Designing a minibinder against an archaeal ubiquitin-like domain

The target was a ubiquitin-like domain-containing protein from a Thermoprotei archaeon. Its site lay mainly along two strands and the loops beside them, reaching to the tail of the chain.

Target sequence: MGRKLCLEFRGSLTRHFGDVVCVDVEDCPTLRDVVVRLAFERRAPVNHEYILFSAGDEYVGPDTDVCSIGSSRIAVHYVHPGG

Starting binder, 91 residues: SEFMRRKRRYKARLRRRFRAVGQPAEIKVFKSIDDGRIVVLVIVKPPDDPDEEPLAMMFFVPPDNTDAEIDEIAEAIFARVMAVLREILNQ

Predicted structure:
Amino acid sequence: MGRKLCLEFRGSLTRHFGDVVCVDVEDCPTLRDVVVRLAFERRAPVNHEYILFSAGDEYVGPDTDVCSIGSSRIAVHYVHPGG
Amino acid sequence: SEFMRRKRRYKARLRRRFRAVGQPAEIKVFKSIDDGRIVVLVIVKPPDDPDEEPLAMMFFVPPDNTDAEIDEIAEAIFARVMAVLREILNQ
């Protein structure tokens, strides 16, 4: 049985993906892999190095396996690393 | 929790600093599930162009800073964000 993950896009990402995209994930990809696949499908020129993922008060790293995340909804921010 | 207390202090300090210079900012604070570090996200909206992309910067800081260290780190974050914003606005 696959897992359902909903990505809530913020800022300029909404122009590429809309406000929310929900996907079924069967092979436990990383969050990065999910966004890279969506960007390819949508022909979105998104630099995945500039992506921040969060669930409530938690930061979730881009290499986190989606099957290990307790939340079914992940906020996606487009950010620059500051330090 | 100690995380929530520290989160409130980062947010309060940074909000005060940005308000003092008239630069609207949204401050978000997270705890990293990977290593427990605190992640501070600062979003600064340009004041005179509603279509311009906000400047969003993230900062990783140690999870166990004292209040004095939090205040110092918040000041450094504010200074760094303002330096980047000034560079953008001067171009």
């Amino acid at each position: 049985m696959g897992r359902k993950l909903c990505l809530e896009f913020r800022g300029s990402l909404t122009r590429h993906f809309g406000d929310v995209v929900c996907v079924d994930v069967e092979d436990c990809p990383t969050l990065r892999d999910v966004v890279v696949r969506l960007a390819f499908e949508r022909r979105a020129p998104v630099n995945h190095e500039y992506i921040l993922f969060s669930a409530g008060d938690e930061y979730v790293g881009p290499d986190t396996d989606v099957c290990s995340i307790g939340s079914s909804r992940i906020a996606v921010h487009y950010v620059h690393p500051g330090g | 929790s100690e995380f929530m207390r520290r989160k409130r202090r980062y947010k309060a300090r940074l909000r005060r600093r940005f308000r003092a210079v008239g630069q609207p900012a949204e401050i978000k604070v997270f705890k990293s599930i990977d290593d427990g570090r605190i992640v501070v996200l600062v979003i600064v909206k340009p004041p005179d162009d509603p279509d311009e992309e906000p400047l969003a910067m993230m900062f990783f800081v140690p999870p166990d800073n004292t209040d004095a260290e939090i205040d110092e780190i918040a000041e450094a974050i504010f200074a760094r964000v303002m330096a980047v914003l000034r560079e953008i606005l001067n171009q």

The binder began with its first strand backbone-bonded to the target's Asp57 and Tyr59, and its third strand to the target's His80 and Gly82. All structures and outcomes here were computed, and no affinity was measured. Each variant made its swaps in the binder, starting from the running best.

Variant 1. With alanine 56 to leucine and methionine 57 to threonine in place, predicted binding was weaker than for the running best. Leu56, in the third strand, kept its backbone bond to the target's His80 and reached His77 as well as Val79, while Thr57 only grazed the tail. The binder's Leu41 lost touch with Val79, so the larger leucine may have crowded its neighbor.

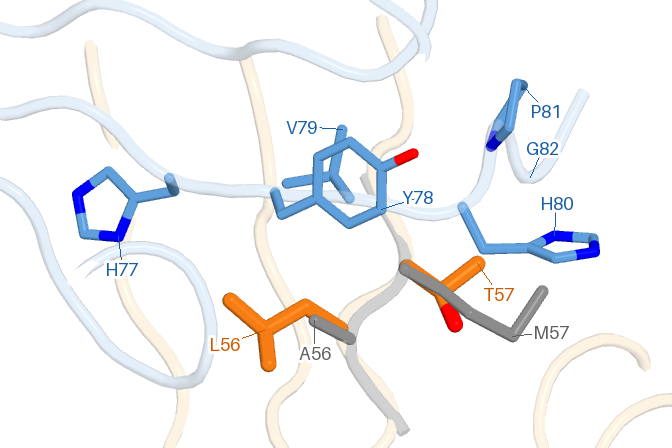
Alanine 56 to leucine and methionine 57 to threonine beside the target's His77 through Gly82, with old side chains gray, new ones orange and target residues blue. Only one of the repeated predictions is pictured each time, with dashes for its possible hydrogen bonds; a bond that most other predictions lack is treated as absent in the text.

Variant 2. The predicted outcome for lysine 7 to glutamate, valine 39 to glycine and phenylalanine 59 to leucine was a wash. Position 7, in the first helix, traded a salt bridge with the target's Asp57 for a like-charge encounter. Gly39 gave up the target's Tyr59, and Leu59 shifted from Gly82 to Gly83. New contacts from the binder's Leu55 and Val84 to the target's His80 may have compensated. The starting design stayed the running best.

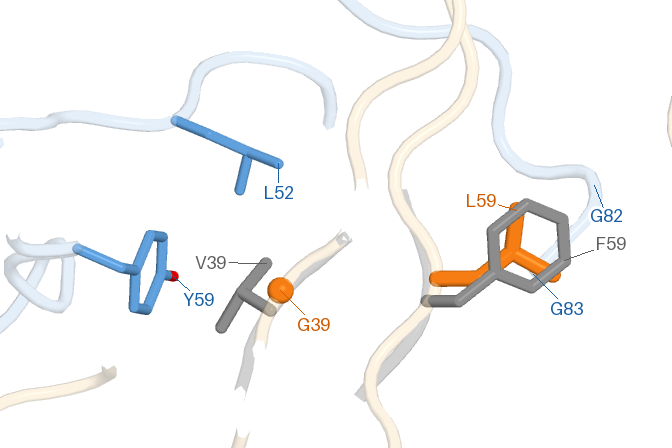
Phenylalanine 59 to leucine and valine 39 to glycine, with the target's Leu52, Tyr59, Gly82 and Gly83.

Variant 3. Introduced into the running best, lysine 31 to tyrosine and alanine 56 to tryptophan produced a large loss in predicted binding. The complex could not be modelled reliably, so there were no new contacts to read. Both positions had been backbone-bonded to the target, and large rings could plausibly have disturbed either pairing.

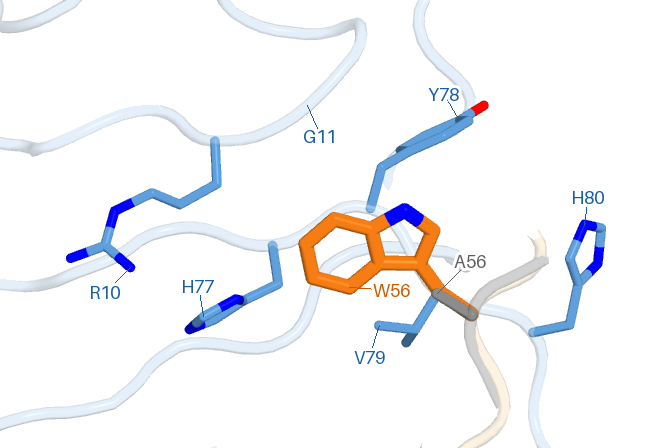
Alanine 56 to tryptophan, laid onto the earlier design's pose, near the target's Arg10, His77, Val79 and His80.

Variant 4. The variant with phenylalanine 30 to leucine, glutamate 53 to alanine and phenylalanine 59 to isoleucine performed worse than the running best in the prediction. Leu30, in the first strand, no longer reached the target's Leu52. Ala53, in a loop, lost the hydrogen bond to the target's Ser12 and moved toward Tyr78 and His80, and Ile59 made no lasting contact. Any of these losses could have mattered.

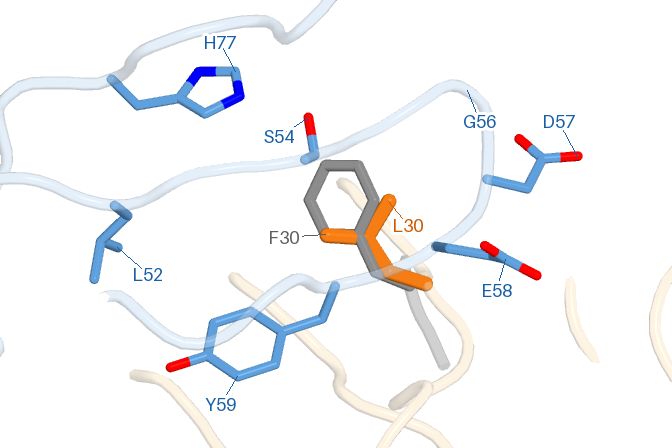
Phenylalanine 30 to leucine, with the target's Leu52, Ser54 and Gly56 through Tyr59.

Variant 5. With methionine 58 to serine alone, binding was predicted to be stronger, and this became the running best. Methionine had rested against the target's Leu52, Val79 and Pro81. Serine gave up that packing but kept the backbone bonds to His80 and Gly82, and extended them to Gly83. Backbone pairing with the tail seemed to matter more here than hydrophobic bulk.

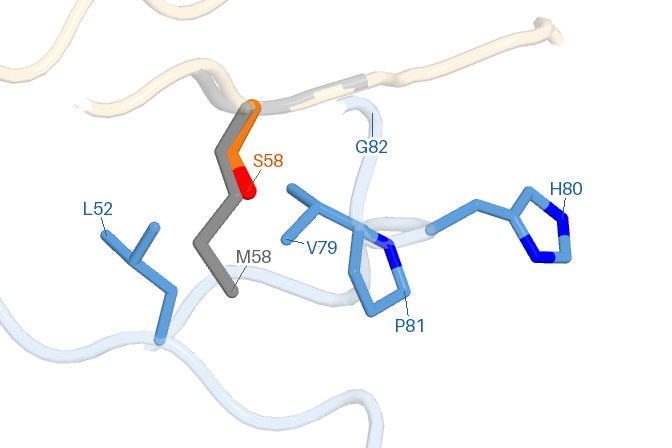
Methionine 58 to serine, with the target's Leu52 and Val79 through Gly82.

Variant 6. For phenylalanine 3 to tyrosine and lysine 31 to tyrosine, the computed outcome was a large loss. Tyr3, in the first helix, added a hydrogen bond to the target's Asp57, and Tyr31 kept its backbone bonds. Next door, however, the binder's Ile33 lost its backbone bond to the target's Tyr59 and its contact with Val60, suggesting that the end of the strand had loosened.

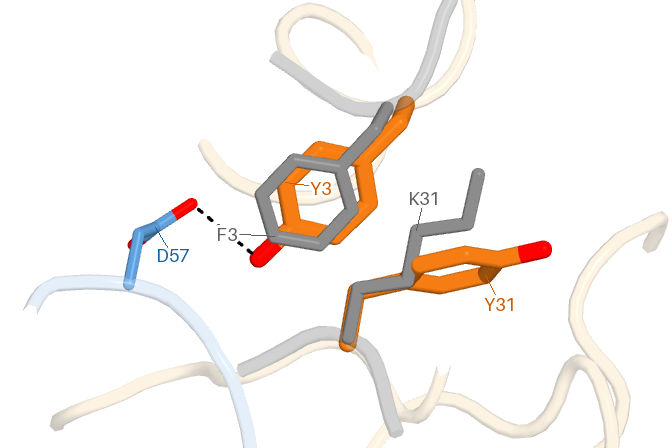
Lysine 31 to tyrosine and phenylalanine 3 to tyrosine around the target's Asp57.

Variant 7. Lysine 7 to glutamate and valine 39 to leucine produced a large loss in modelled binding. The salt bridge to the target's Asp57 disappeared, while Leu39, in the second strand, touched the target's Leu52 as well as Tyr59. The same charge reversal had been tolerated in variant 2, so the bulkier leucine or the different background may have contributed.

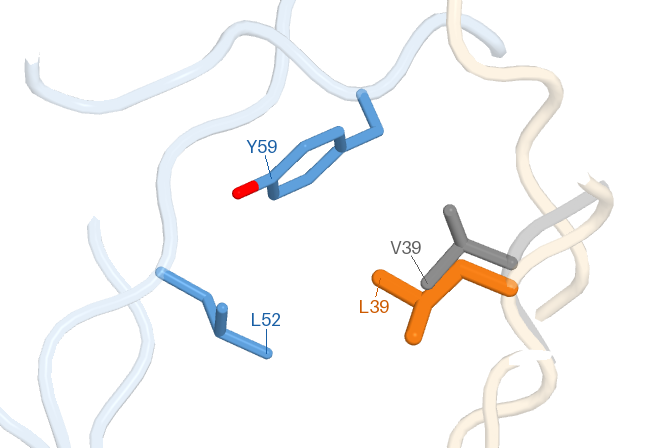
Valine 39 to leucine beside the target's Leu52 and Tyr59.

Variant 8. The variant with lysine 31 to arginine, isoleucine 33 to arginine and valine 44 to proline was predicted to perform better, and became the running best. Arg31 kept the same backbone bonds, and Pro44, like the valine, made no lasting target contact. Arg33, in the loop after the first strand, stayed paired with the target's Tyr59 and added a hydrogen bond to the backbone of Ser68. Its long polar side chain offered a plausible explanation, though no swap was tested alone.

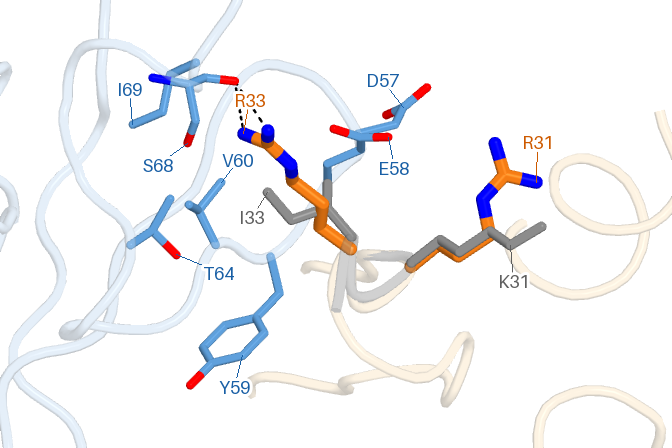
Isoleucine 33 to arginine and lysine 31 to arginine, with the target's Asp57 through Val60, Thr64, Ser68 and Ile69.

Variant 9. With leucine 41 to phenylalanine and glutamate 53 to aspartate in place, predicted binding was stronger, and both swaps were carried forward. Phe41, in the second strand, met the same target residues as leucine had, Leu52, His77 and Val79, perhaps filling that patch more fully. Asp53 kept the hydrogen bond to the target's Ser12 and the salt bridge that glutamate by then made with Arg15, and also nestled against Ser12. The binder's third strand gained contacts with the target's His80 and Gly82.

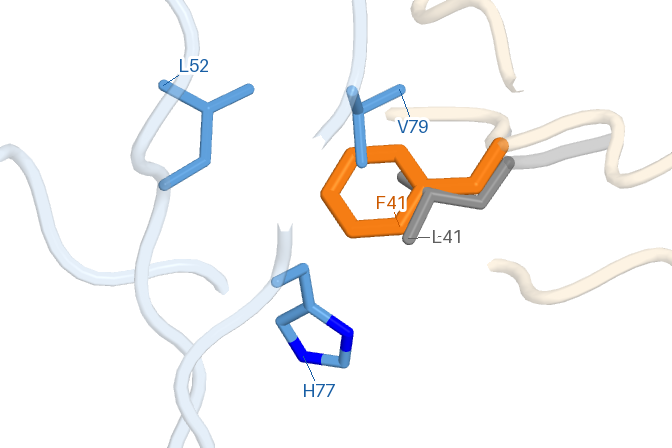
Leucine 41 to phenylalanine, with the target's Leu52, His77 and Val79.

Variant 10. The predicted outcome for arginine 31 to methionine was a wash, and arginine stayed. The backbone bonds to the target's Asp57 and Tyr59 were unchanged. This position evidently worked through its main chain and did not need a positive charge.

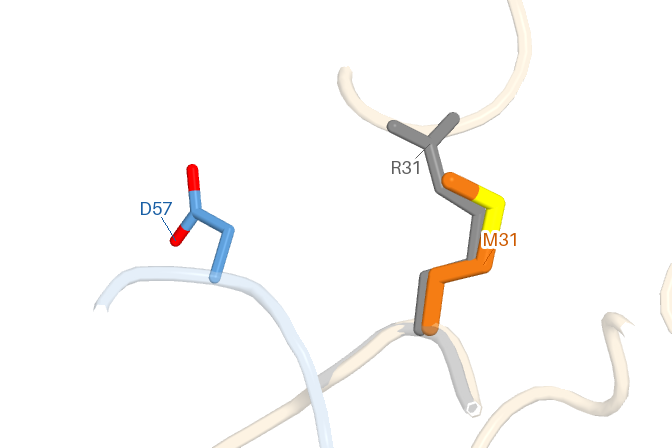
Arginine 31 to methionine near the target's Asp57.

Variant 11. Introduced together, phenylalanine 30 to isoleucine, leucine 55 to glutamine and methionine 57 to lysine produced a large predicted loss. No dependable arrangement of the complex emerged. The original side chains had lain against the target's Ser54 and Asp57 through Tyr59, His80, and Gly82, respectively, so both sides of the interface were altered at once and the cause remained unclear.

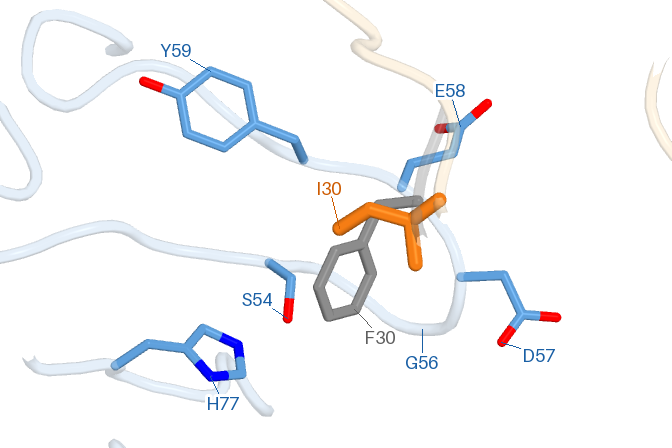
Phenylalanine 30 to isoleucine, with the target's Ser54, Gly56 through Tyr59 and His77.

Variant 12. The variant with phenylalanine 30 to isoleucine, phenylalanine 41 to leucine and phenylalanine 60 to isoleucine performed far worse in the prediction. Ile30 lost the target's Ser54 and Glu58, Leu41 lost Leu52, and Ile60 left Tyr59. The binder's Arg33 also lost its hydrogen bonds to the target's Tyr59 and Ser68. The smaller side chains apparently could not cover the surface that the rings had.

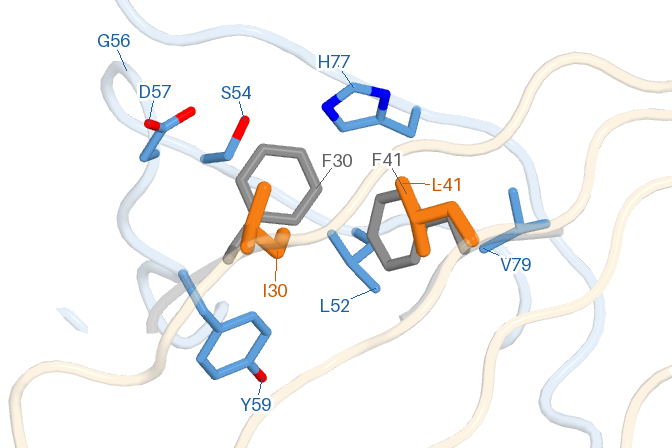
Phenylalanine 30 to isoleucine and phenylalanine 41 to leucine, with the target's Leu52, Ser54, Asp57, Tyr59, His77 and Val79.

Variant 13. With aspartate 53 to glutamine and serine 58 to tyrosine in place, predicted binding was about the same, and neither was kept. Gln53 still touched the target's Ser12 but lost the hydrogen bond and the salt bridge to Arg15. Tyr58 kept the backbone pairing and spread across the target's Leu52 and Val79 through Pro81. The changes may have cancelled, and position 58 clearly had room for a large side chain.

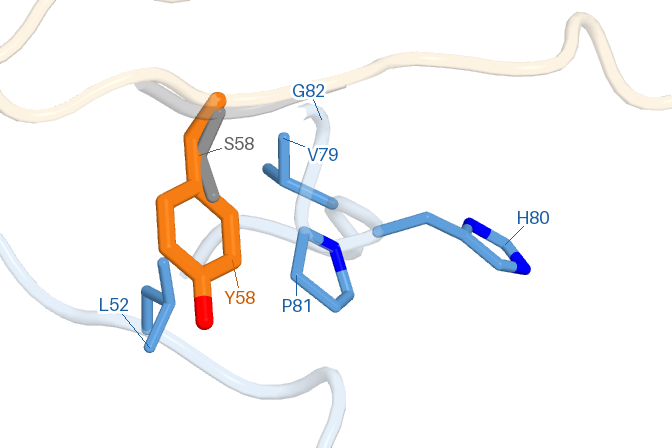
Serine 58 to tyrosine, with the target's Leu52 and Val79 through Gly82.

Variant 14. For lysine 7 to arginine and phenylalanine 30 to valine, the computed outcome was a large loss. Despite keeping its charge, Arg7 only brushed the target's Asp57, with no salt bridge. Val30 fell short of the target's Ser54, and farther away the binder's Asp53 lost its hydrogen bond to Ser12, hinting that the whole binder had shifted.

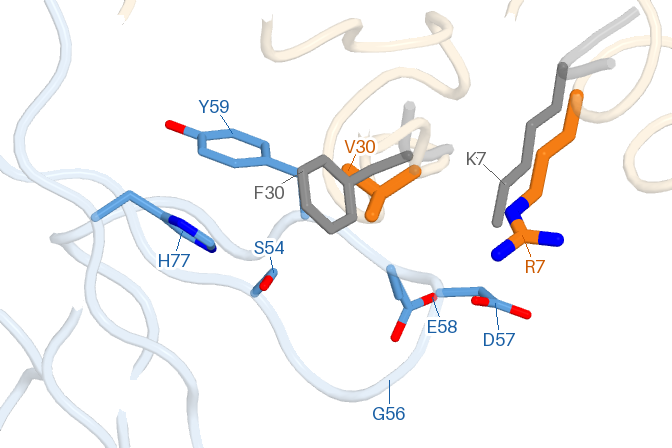
Phenylalanine 30 to valine and lysine 7 to arginine, with the target's Ser54 and Gly56 through Tyr59.

Variant 15. Arginine 33 to serine and aspartate 53 to tryptophan produced a large loss in predicted binding. Ser33 still bonded to the target's Tyr59 but no longer reached Glu58 or Ser68. Trp53 left the target's Ser12 and Arg15 for Tyr78. Polar anchors at both ends of the site were gone, which probably explained the result.

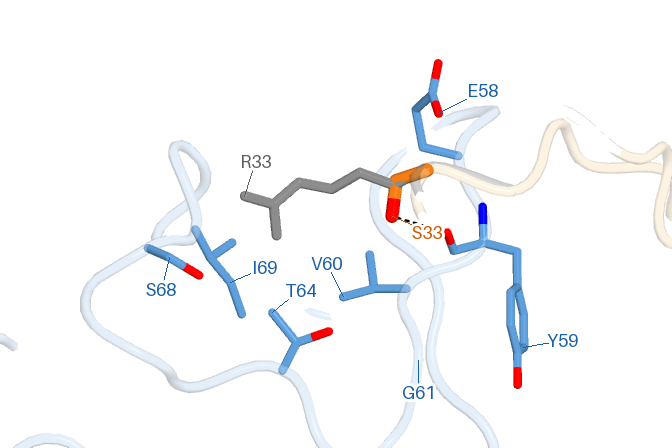
Arginine 33 to serine, with the target's Glu58 through Gly61, Thr64, Ser68 and Ile69.

Variant 16. The variant with arginine 33 to tyrosine, aspartate 53 to asparagine and alanine 56 to methionine was predicted to perform far worse. Its placement on the target was too uncertain to interpret. The swaps removed the arginine that had reached the target's Ser68, neutralized the partner of Arg15 and added bulk beside Val79, and any of these could have been responsible.

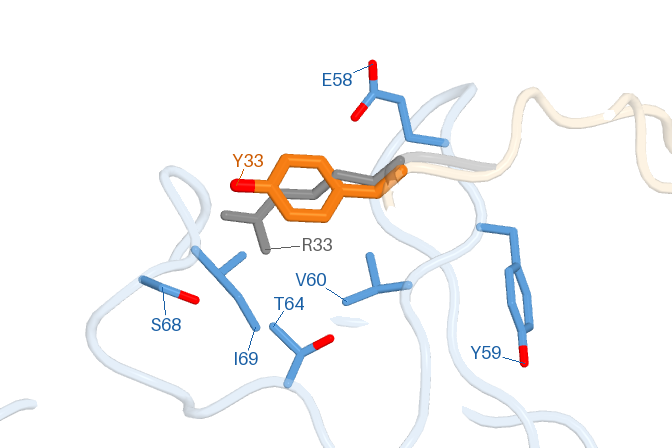
Arginine 33 to tyrosine, with the target's Glu58 through Val60, Thr64, Ser68 and Ile69.

Variant 17. With phenylalanine 3 to tryptophan and arginine 31 to phenylalanine in place, predicted binding was weaker. Trp3 still lay against the target's Asp57, and Phe31 kept its backbone bonds. The binder's Arg33 gained a salt bridge with the target's Glu58 but lost its hydrogen bonds to Tyr59 and Ser68. As in variant 6, changes at 3 and 31 seemed to unsettle the neighboring loop.

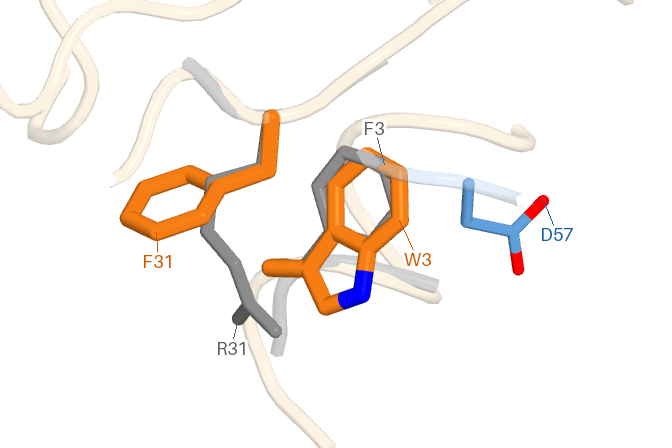
Arginine 31 to phenylalanine and phenylalanine 3 to tryptophan around the target's Asp57.

The best design overall was variant 9, which carried Arg31, Arg33, Phe41, Pro44, Asp53 and Ser58. Its interface was modelled with confidence, and its predicted binding was far better than that of the starting design.

Final binder: SEFMRRKRRYKARLRRRFRAVGQPAEIKVFRSRDDGRIVVFVIPKPPDDPDEDPLAMSFFVPPDNTDAEIDEIAEAIFARVMAVLREILNQ

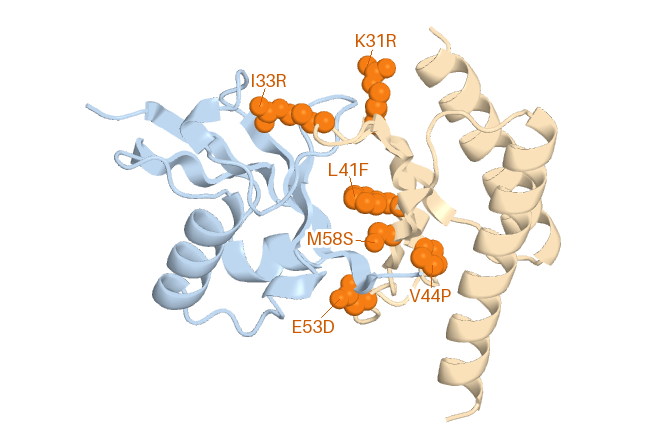
The whole final complex, with the target pale blue, the binder pale orange and side chains that differ from the start as orange spheres.

So what did this target want? The predictions favored backbone pairing on both sides of the site, with binder positions 31 and 33 against the target's Asp57 and Tyr59, and positions 56 and 58 against His80 and Gly82. Position 31 accepted long, flexible side chains, charged or not, and position 56 did best as alanine. Serine at 58 was the only swap shown to help on its own, although tyrosine also fitted there.

Between those strands, the predictions favored aromatic rings, with the binder's Phe30 over the target's Ser54 and Asp57 through Tyr59, Phe41 over Leu52, His77 and Val79, and Phe60 against Tyr59. Around the rim they favored polar side chains, with the binder's Lys7 facing the target's Asp57, Arg33 reaching Ser68, and Asp53 meeting Ser12 and Arg15.

The things to avoid were a smaller aliphatic residue at binder position 30, a ring at 31, anything bulkier than alanine at 56, and the loss of the polar anchors at 33 and 53 together. Every variant with one of those features was predicted to bind worse, though each also carried other swaps, so the blame on any single position remained an inference.